The binder covers a patch of a PPC domain-containing protein from Chloroflexota where a helix lies beside several strands. Charged side chains are scattered across this surface, mixed with polar and hydrophobic ones. The binder is an antibody Fv, with residues numbered sequentially along each chain. All structures and binding outcomes here come from computation, and none has been measured.

Target sequence: MREQIIYHLFGPNDLLIDTIQKIAFDNKIKKAVVLSFIGSAKKVSLSNLKDSKDKPEKSQISLEGTFEIISMTGHIIPVTGNKIRVHMHITLAKEDGSVFGGHLDEAILYTGGYLFLKVLEEF

Starting design: VH: EVQLVESGPGLVKPSETLSLTCTVSRFSFKDVIYTWIRQPPGKGLEWIGGIYGPLFTFYSSWAKSRVTISVDTSKNQFSLKLSSVTAADTAVYYCARLNDDRDYGDRRIDLWGQGTLVTVSS VL: DIQMTQSPSSLSASVGDRVTITCQSIKSSSDLLIGWYQQKPGKAPKLLIYEASTLQSGVPSRFSGSGSGTDFTLTISSLQPEDFATYYCAGLGWFGPLVTFGQGTKVEIK

Backbone model:
């Protein structure tokens, strides 16, 4: 097995998930893991689990501000129909140090970010 | 089942602002971009722009300077404002749902309103 | 913005004919998700095919999509009376502008 680490430098105003989707398509990635992501965001959309009496739901949280991206963990995995799933969870801090996060739908980056992605080849 | 219905004035004077609202019977931000598309009489479809949640807006290059798309979640509505209209803005305006699963990158326009004709005339 | 060029602009065909419509983009398929839409006069468009080749639920199997890179094709294997309409391809992008339509192809009865 030959392992490959992809480095990608994000700029200001880049879309985080959209860019990772493009990286996956351009490099024909079927399986990968996020090694590290450091950056900042100015807009973020999260989908977090919400307990409801009759059925589980997700609530969408959209925030605008100035946020440090403390961590992002996630993976790219194959799913049915020759598709992939880009699945990322993120932790962010506000300027006062308060922390929030969850399932990442999308973010617009503030100063940018640094992604290290480890590609795992299928045998 | 989700339905989209356009509403707004059918006649707008030149140089004024075209303003349309789309009402969505079961409004949701999850995996959806709400979008506006227009079709001048006898011509093709032209994408204007869309909104993913209240904060993420996307516009065609011509629309950036003249168009604002917004959402009012309390009314299950999203809106189009197109400033400084001319006769070239006469078209049928459609609101539509762009299915957008961020995890899977799945994008398709799977639901359309019936359309509303807006005429720009003195 | 992404540019989509569709051909032919119109065609005449008989019921039972095999019809082929092509769509060409400036960018490769790695930058686009290709869809095909049908529009009848006075009606809103209807989705037929997404992701270049996946048939939308409820669409007859005589419709198929193919292609890769910059060249994409919609095929109707045996044209039916209800298929006389205008067909649009659309490129749904990963960045910036999300959607660009081709110019359309009118399919008329011969």
């Amino acid at each position: 097995m030959r392992e490959q680490i992809i480095y990608h430098l994000f700029g200001p105003n880049d879309l985080l998930i959209d860019t990772i989707q493009k990286i996956a398509f351009d490099n024909k990635i079927k399986k990968a893991v996020v090694l590290s992501f450091i950056g900042s965001a100015k807009k973020v959309s999260l989908s977090n689990l919400k307990d409801s009496k009759d059925k589980p739901e997700k609530s969408q949280i959209s925030l605008e501000g100035t946020f440090e991206i403390i961590s992002m963990t996630g993976h790219i995995i194959p799913v049915t129909g020759n598709k992939i799933r880009v699945h990322m969870h993120i932790t962010l801090a506000k300027e006062d140090g308060s922390v929030f996060g969850g399932h990442l739908d999308e973010a617009i980056l503030y100063t940018g970010g640094y992604l290290f992605l480890k590609v795992l080849e299928e045998f | 089942e989700v339905q989209l219905v356009e509403s707004g004035p059918g006649l707008v004077k030149p140089s004024e602002t075209l303003s349309l609202t789309c009402t969505v019977s079961r409004f949701s931000f999850k995996d959806v971009i709400y979008t506006w598309i227009r079709q001048p009489p006898g011509k093709g479809l032209e994408w204007i722009g869309g909104i993913y949640g209240p904060l993420f807006t996307f516009y065609s290059s011509w629309a950036k300077s003249r168009v604002t798309i917004s959402v009012d979640t309390s009314k299950n509505q999203f809106s189009l404002k197109l400033s400084s209209v001319t006769a070239a803005d006469t078209a049928v305006y459609y609101c539509a749902r762009l299915n957008d699963d961020r995890d899977y990158g799945d994008r398709r326009i799977d639901l359309w309103g019936q359309g509303t004709l807006v005429t720009v005339s003195s | 913005d992404i540019q989509m060029t569709q051909s032919p602009s119109s065609l005449s065909a008989s019921v039972g004919d095999r019809v082929t419509i092509t769509c060409q983009s400036i960018k490769s398929s790695s930058d686009l998700l290709i869809g095909w839409y049908q529009q009848k006069p006075g009606k809103a468009p209807k989705l037929l095919i997404y992701e270049a080749s996946t048939l939308q639920s409820g669409v007859p199997s005589r419709f198929s999509g193919s292609g890769s890179g910059t060249d994409f094709t919609l095929t109707i294997s045996s044209l039916q009376p209800e298929d006389f309409a205008t067909y649009y391809c659309a490129g749904l992008g990963w960045f910036g502008p999300l959607v660009t339509f081709g110019q359309g192809t009118k399919v008329e009865i011969k």

In the starting model, heavy-chain CDR-H2 lies across the target's strands around K43, S62 and D105. CDR-H3 reaches from the target's D18 and Q21 to K83 and R85, while the light-chain loops face the helix around K22 and F25.

The first candidate combines heavy-chain F56→M + D103→F with light-chain S30→G + Y50→N. Heavy-chain F56 rests on the target's K43–S45 and E106–I108, and D103 forms a salt bridge with target R85 and nearby hydrogen bonds. Light-chain S30 hydrogen-bonds to target D26, while Y50 has no stable contact. Computed binding goes down sharply, and the model cannot place the antibody reliably. Losing a broadly engaged ring or a charge pair could be responsible, but the effects cannot be separated.

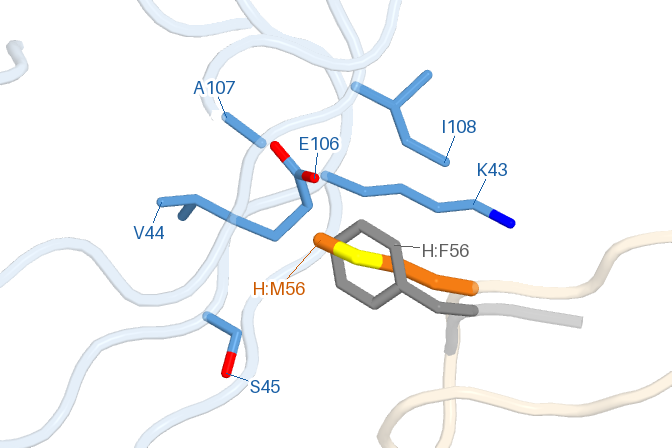
Heavy-chain F56→M beside target K43–S45 and E106–I108, with the old side chain in gray, the new one in orange and target residues in blue. Each close-up shows one of several predicted models, with close polar atoms joined by dashes; some don't hold up in repeat predictions, and the text doesn't count them.

Heavy-chain Y104→D replaces a tyrosine that leans against the target's V79 and R85. This is expected to reduce affinity greatly, and no dependable complex emerges. An acid might seem a good partner for arginine, but aspartate is short and costly to shield from water, and probably cannot replace the ring's contact surface.

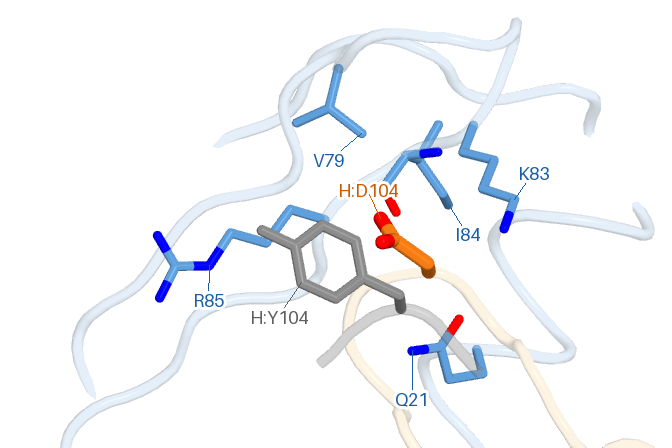
Heavy-chain Y104→D with target Q21, V79, K83, I84 and R85.

Heavy-chain Y52→L exchanges the ring touching target D105 for a branched aliphatic side chain. By the model, this candidate is less likely to bind, and its placement is uncertain. The tyrosine may help shape CDR-H2 as well as touch the target. The starting sequence remains the working design.

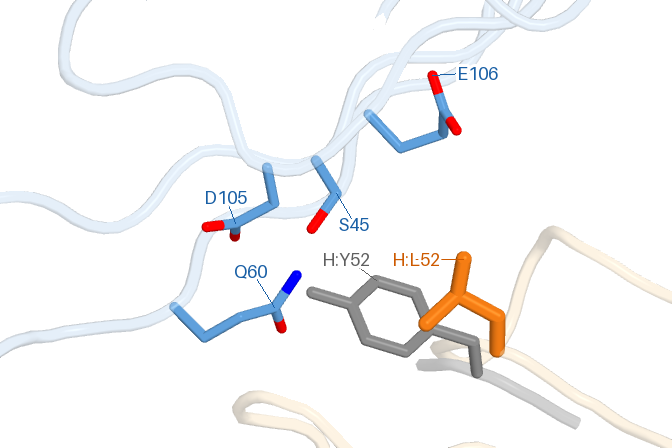
Heavy-chain Y52→L near target S45, Q60, D105 and E106.

Light-chain P97→R alters a CDR-L3 position with no lasting target contact. Computed binding goes up, and this becomes the working design. The arginine forms a salt bridge with target E106, which heavy-chain R102 gives up, and light-chain F95 gains contact with target Q21 and F25. A long, positive side chain plausibly suits this acidic spot, though removing proline may also let the loop settle differently.

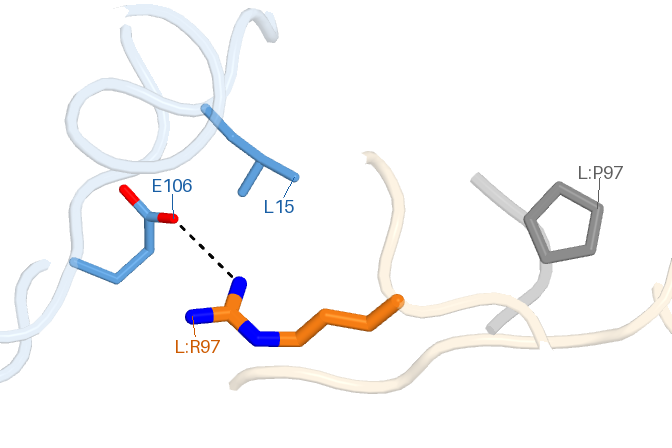
Light-chain P97→R with target L15 and E106.

The next candidate carries heavy-chain G53→W + P54→K + L55→I and light-chain G93→Y. Neither glycine engages the target consistently. Heavy-chain P54 touches target S62, and L55 lies along S62–E64 with a backbone hydrogen bond to K43. The combination is expected to enhance affinity, and all of it enters the working design.

Heavy-chain W53 now covers the target's S45, Q60 and D105 and makes a backbone hydrogen bond with S62. Its neighbor K54 hydrogen-bonds to target Q60, and I55 retains the bond to K43, while light-chain Y93 finds no stable partner. Fuller coverage of the strands may outweigh the salt bridges lost to target K83 and R85, but no single substitution can be credited.

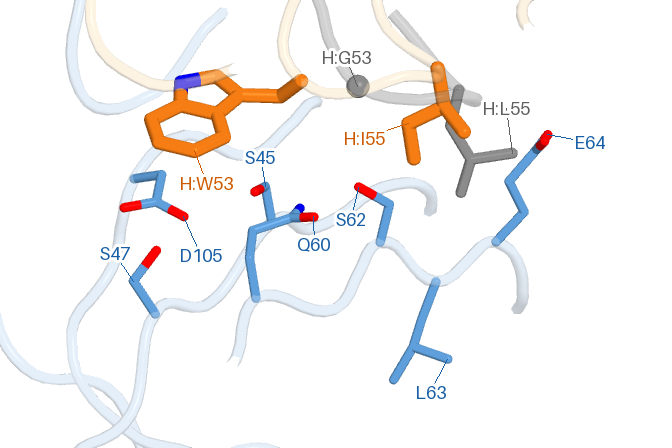
Heavy-chain L55→I + G53→W with target S45, S47, Q60, S62–E64 and D105.

Heavy-chain F56→Y + Y104→F is paired with light-chain S30→R + E51→D. At this stage heavy-chain F56 touches target L15 along with its earlier partners, and Y104 only grazes target K83. Light-chain S30 sits against target F25, and E51 has no regular partner. The candidate is far less likely to bind, by the model, and yields no trustworthy arrangement. Most of these changes look conservative, but even an added hydroxyl might crowd the site of heavy-chain F56. The cause remains unresolved.

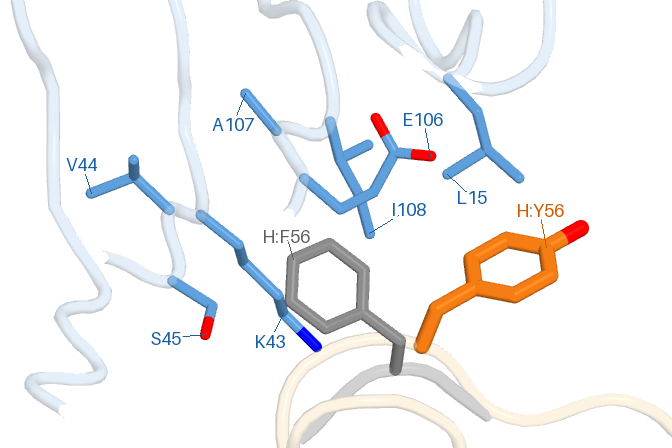
Heavy-chain F56→Y with target L15, K43–S45 and E106–I108.

Heavy-chain W53→Y puts a smaller ring where tryptophan covers target S45, Q60 and D105. Computed binding is essentially unchanged, so the working design keeps tryptophan. Tyrosine reaches the same residues and preserves the backbone bond with target S62, suggesting that the larger ring is unnecessary.

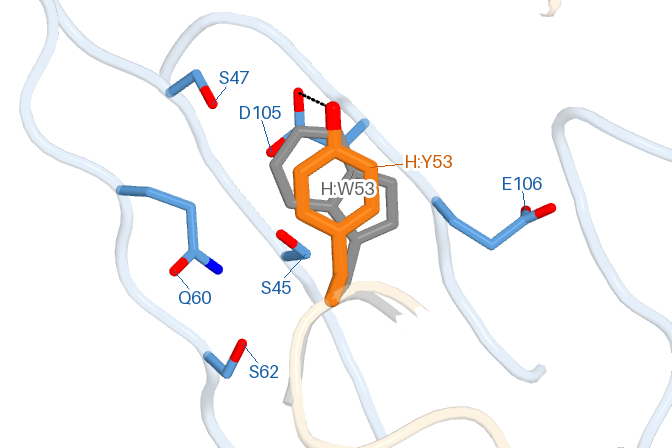
Heavy-chain W53→Y with target S45, Q60, S62 and D105.

Light-chain W94→R replaces a tryptophan that by now only brushes the target's D18 and Q21. The substitution is expected to enhance affinity and is carried forward. Arginine lies against target F25, where its flat, charged tip could interact favorably with the ring. Light-chain G96 also gains a backbone hydrogen bond to target D18, and heavy-chain D101 a salt bridge with target K83, so some benefit may be indirect.

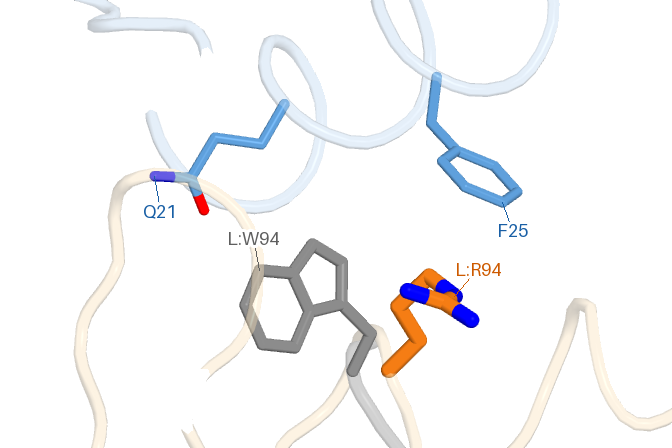
Light-chain W94→R with target Q21 and F25.

Next door, light-chain F95→P changes a residue nestled among D18, Q21, K22 and F25 on the target's helix. Computed binding goes down steeply. Proline makes only glancing contact with target D18 and K22, and heavy-chain Y104 loses its contact with target F25. Salt bridges appear elsewhere but do not compensate. The phenylalanine probably supplies coverage of the helix that a small, backbone-constraining proline cannot.

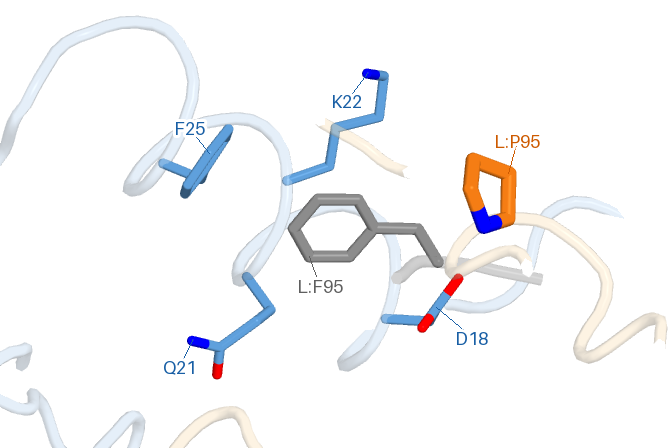
Light-chain F95→P with target D18, Q21, K22 and F25.

Another candidate joins heavy-chain Y34→W + W53→Y + K54→S to light-chain R97→P. Heavy-chain Y34 has no persistent contact, W53 covers the strands, and K54 bonds to target Q60. Light-chain R97 now pairs with target D18. By the model, the result is less likely to bind.

Heavy-chain W34 stays unengaged, Y53 keeps the tryptophan's contacts, and S54 hydrogen-bonds to target S62. Light-chain P97 loses the salt bridge, and the bond from neighboring G96 to target D18 disappears too. Since arginine was favored over proline earlier, this reversal is a reasonable suspect, though it is not isolated here.

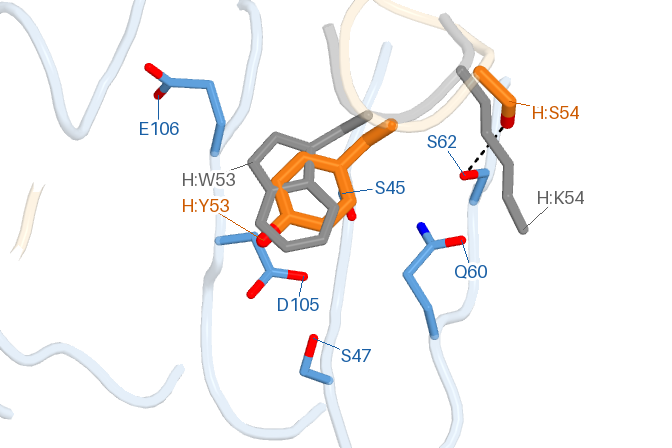
Heavy-chain W53→Y + K54→S with target S45, Q60, S62 and D105.

Heavy-chain D101→A removes the acid paired with target K83. Expected affinity stays about the same, and the working design retains aspartate. Alanine makes no lasting contact, and heavy-chain R102 loses hydrogen bonds as well. The salt bridge may contribute little because water solvates these charges about as well as they satisfy each other.

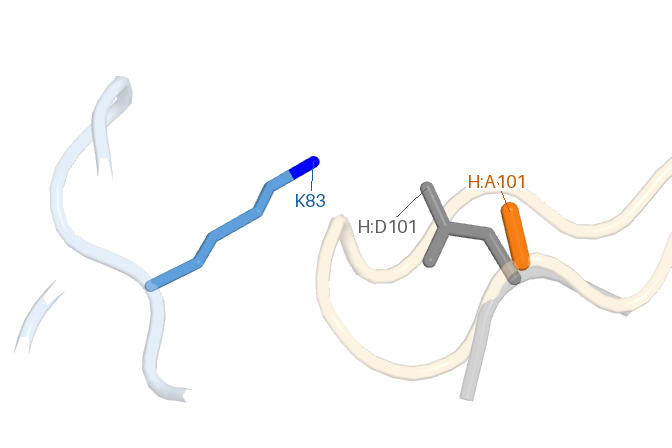
Heavy-chain D101→A with target K83.

Heavy-chain W53→L + F56→V + D103→V + Y104→S alters both CDR-H2 and CDR-H3. Heavy-chain W53 and F56 cover the strands, D103 skims target Q21 and K83–V86, and Y104 touches target F25, K83 and I84. The set is expected to reduce affinity severely. Heavy-chain L53 loses target Q60 and S62, V56 reaches only L15 and I108, V103 remains marginal, and S104 keeps only K83. Removing so much aromatic surface probably leaves the interface poorly filled.

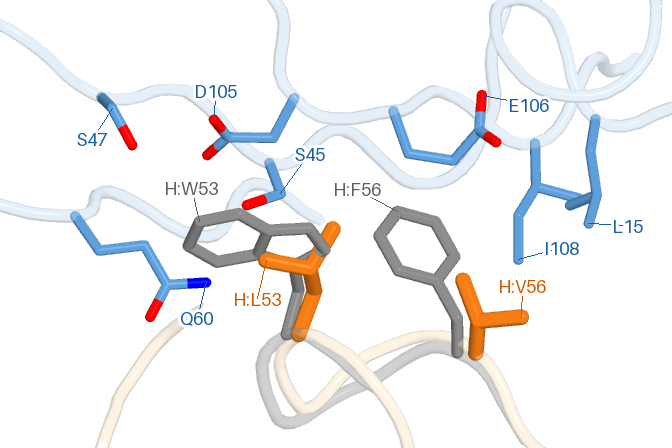
Heavy-chain F56→V + W53→L with target L15, S45, Q60, D105, E106 and I108.

Heavy-chain W53→L is then tried alone, at the position spanning target S45, Q60 and D105. Computed binding holds roughly level, and tryptophan stays. Leucine maintains those contacts and the backbone bond with target S62. Aromaticity therefore seems optional here, and the preceding loss probably depends on the accompanying substitutions.

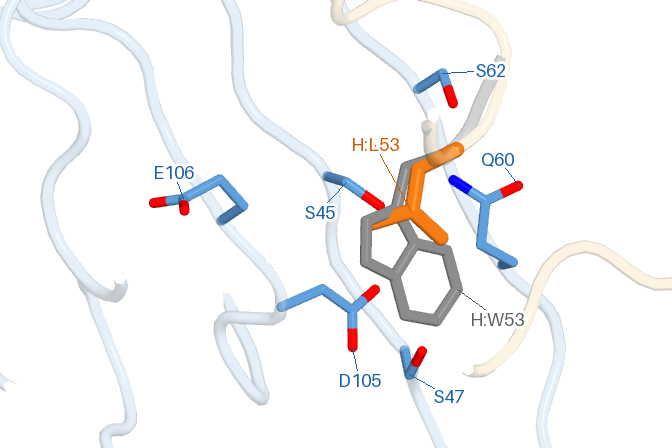
Heavy-chain W53→L with target S45, Q60, S62 and D105.

Heavy-chain F56→V + Y104→W is combined with light-chain F95→M + R97→H. The old heavy-chain residues cover the target's strands and its F25, K83 and I84, while the light-chain pair holds the helix and bridges to D18. Computed binding goes down by a wide margin, with no reliable placement of the antibody. Valine is small and histidine mostly uncharged, so lost packing and lost charge are both plausible causes.

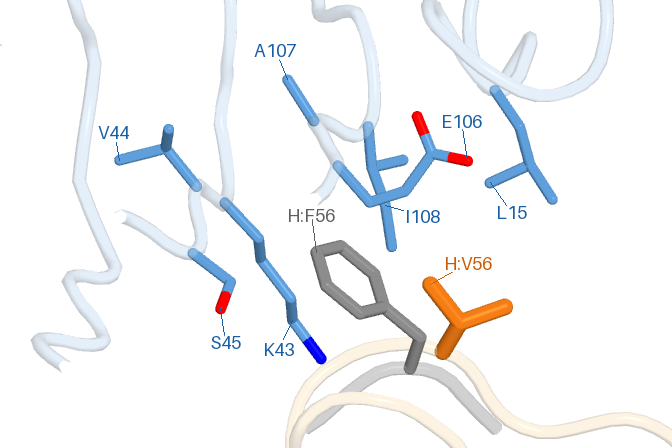
Heavy-chain F56→V with target L15, K43–S45 and E106–I108.

The best design overall carries heavy-chain G53→W + P54→K + L55→I and light-chain G93→Y + W94→R + P97→R. Its interface is modelled with confidence, and it is predicted to bind far better than the starting antibody.

Final design: VH: EVQLVESGPGLVKPSETLSLTCTVSRFSFKDVIYTWIRQPPGKGLEWIGGIYWKIFTFYSSWAKSRVTISVDTSKNQFSLKLSSVTAADTAVYYCARLNDDRDYGDRRIDLWGQGTLVTVSS VL: DIQMTQSPSSLSASVGDRVTITCQSIKSSSDLLIGWYQQKPGKAPKLLIYEASTLQSGVPSRFSGSGSGTDFTLTISSLQPEDFATYYCAGLYRFGRLVTFGQGTKVEIK

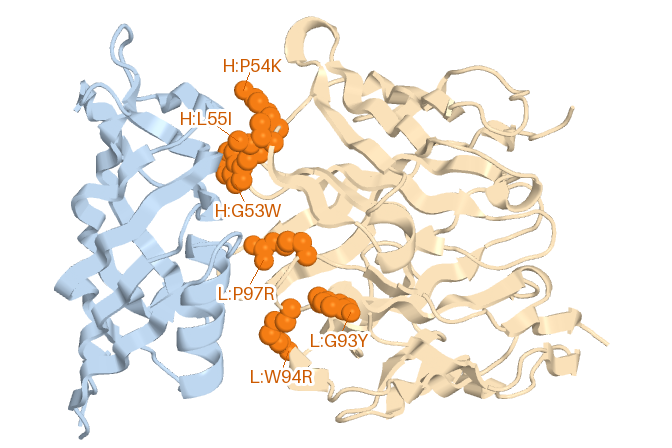
The whole final complex, with the target in pale blue, the binder in pale orange and side chains that differ from the start as orange spheres.

For this target, the predictions favor a binder that covers both helix and strands. On the helix, they favor phenylalanine at light-chain 95, flanked by arginines at 94, against target F25, and at 97, near the acidic D18 and E106. On the strands, heavy-chain 53 accepts tryptophan, tyrosine or leucine, with K54 and I55 alongside and backbone hydrogen bonds to target S62 and K43. Heavy-chain F56 appears worth keeping, since every candidate replacing it fares much worse, although it is never changed alone. Tyrosine is favored at heavy-chain 52 and 104, whereas the acid at 101 seems dispensable.

The changes to avoid, by the model, are proline at light-chain 95, leucine at heavy-chain 52, aspartate at heavy-chain 104 and, more generally, trading well-seated rings for small side chains. Added salt bridges do not reliably make up for that lost packing.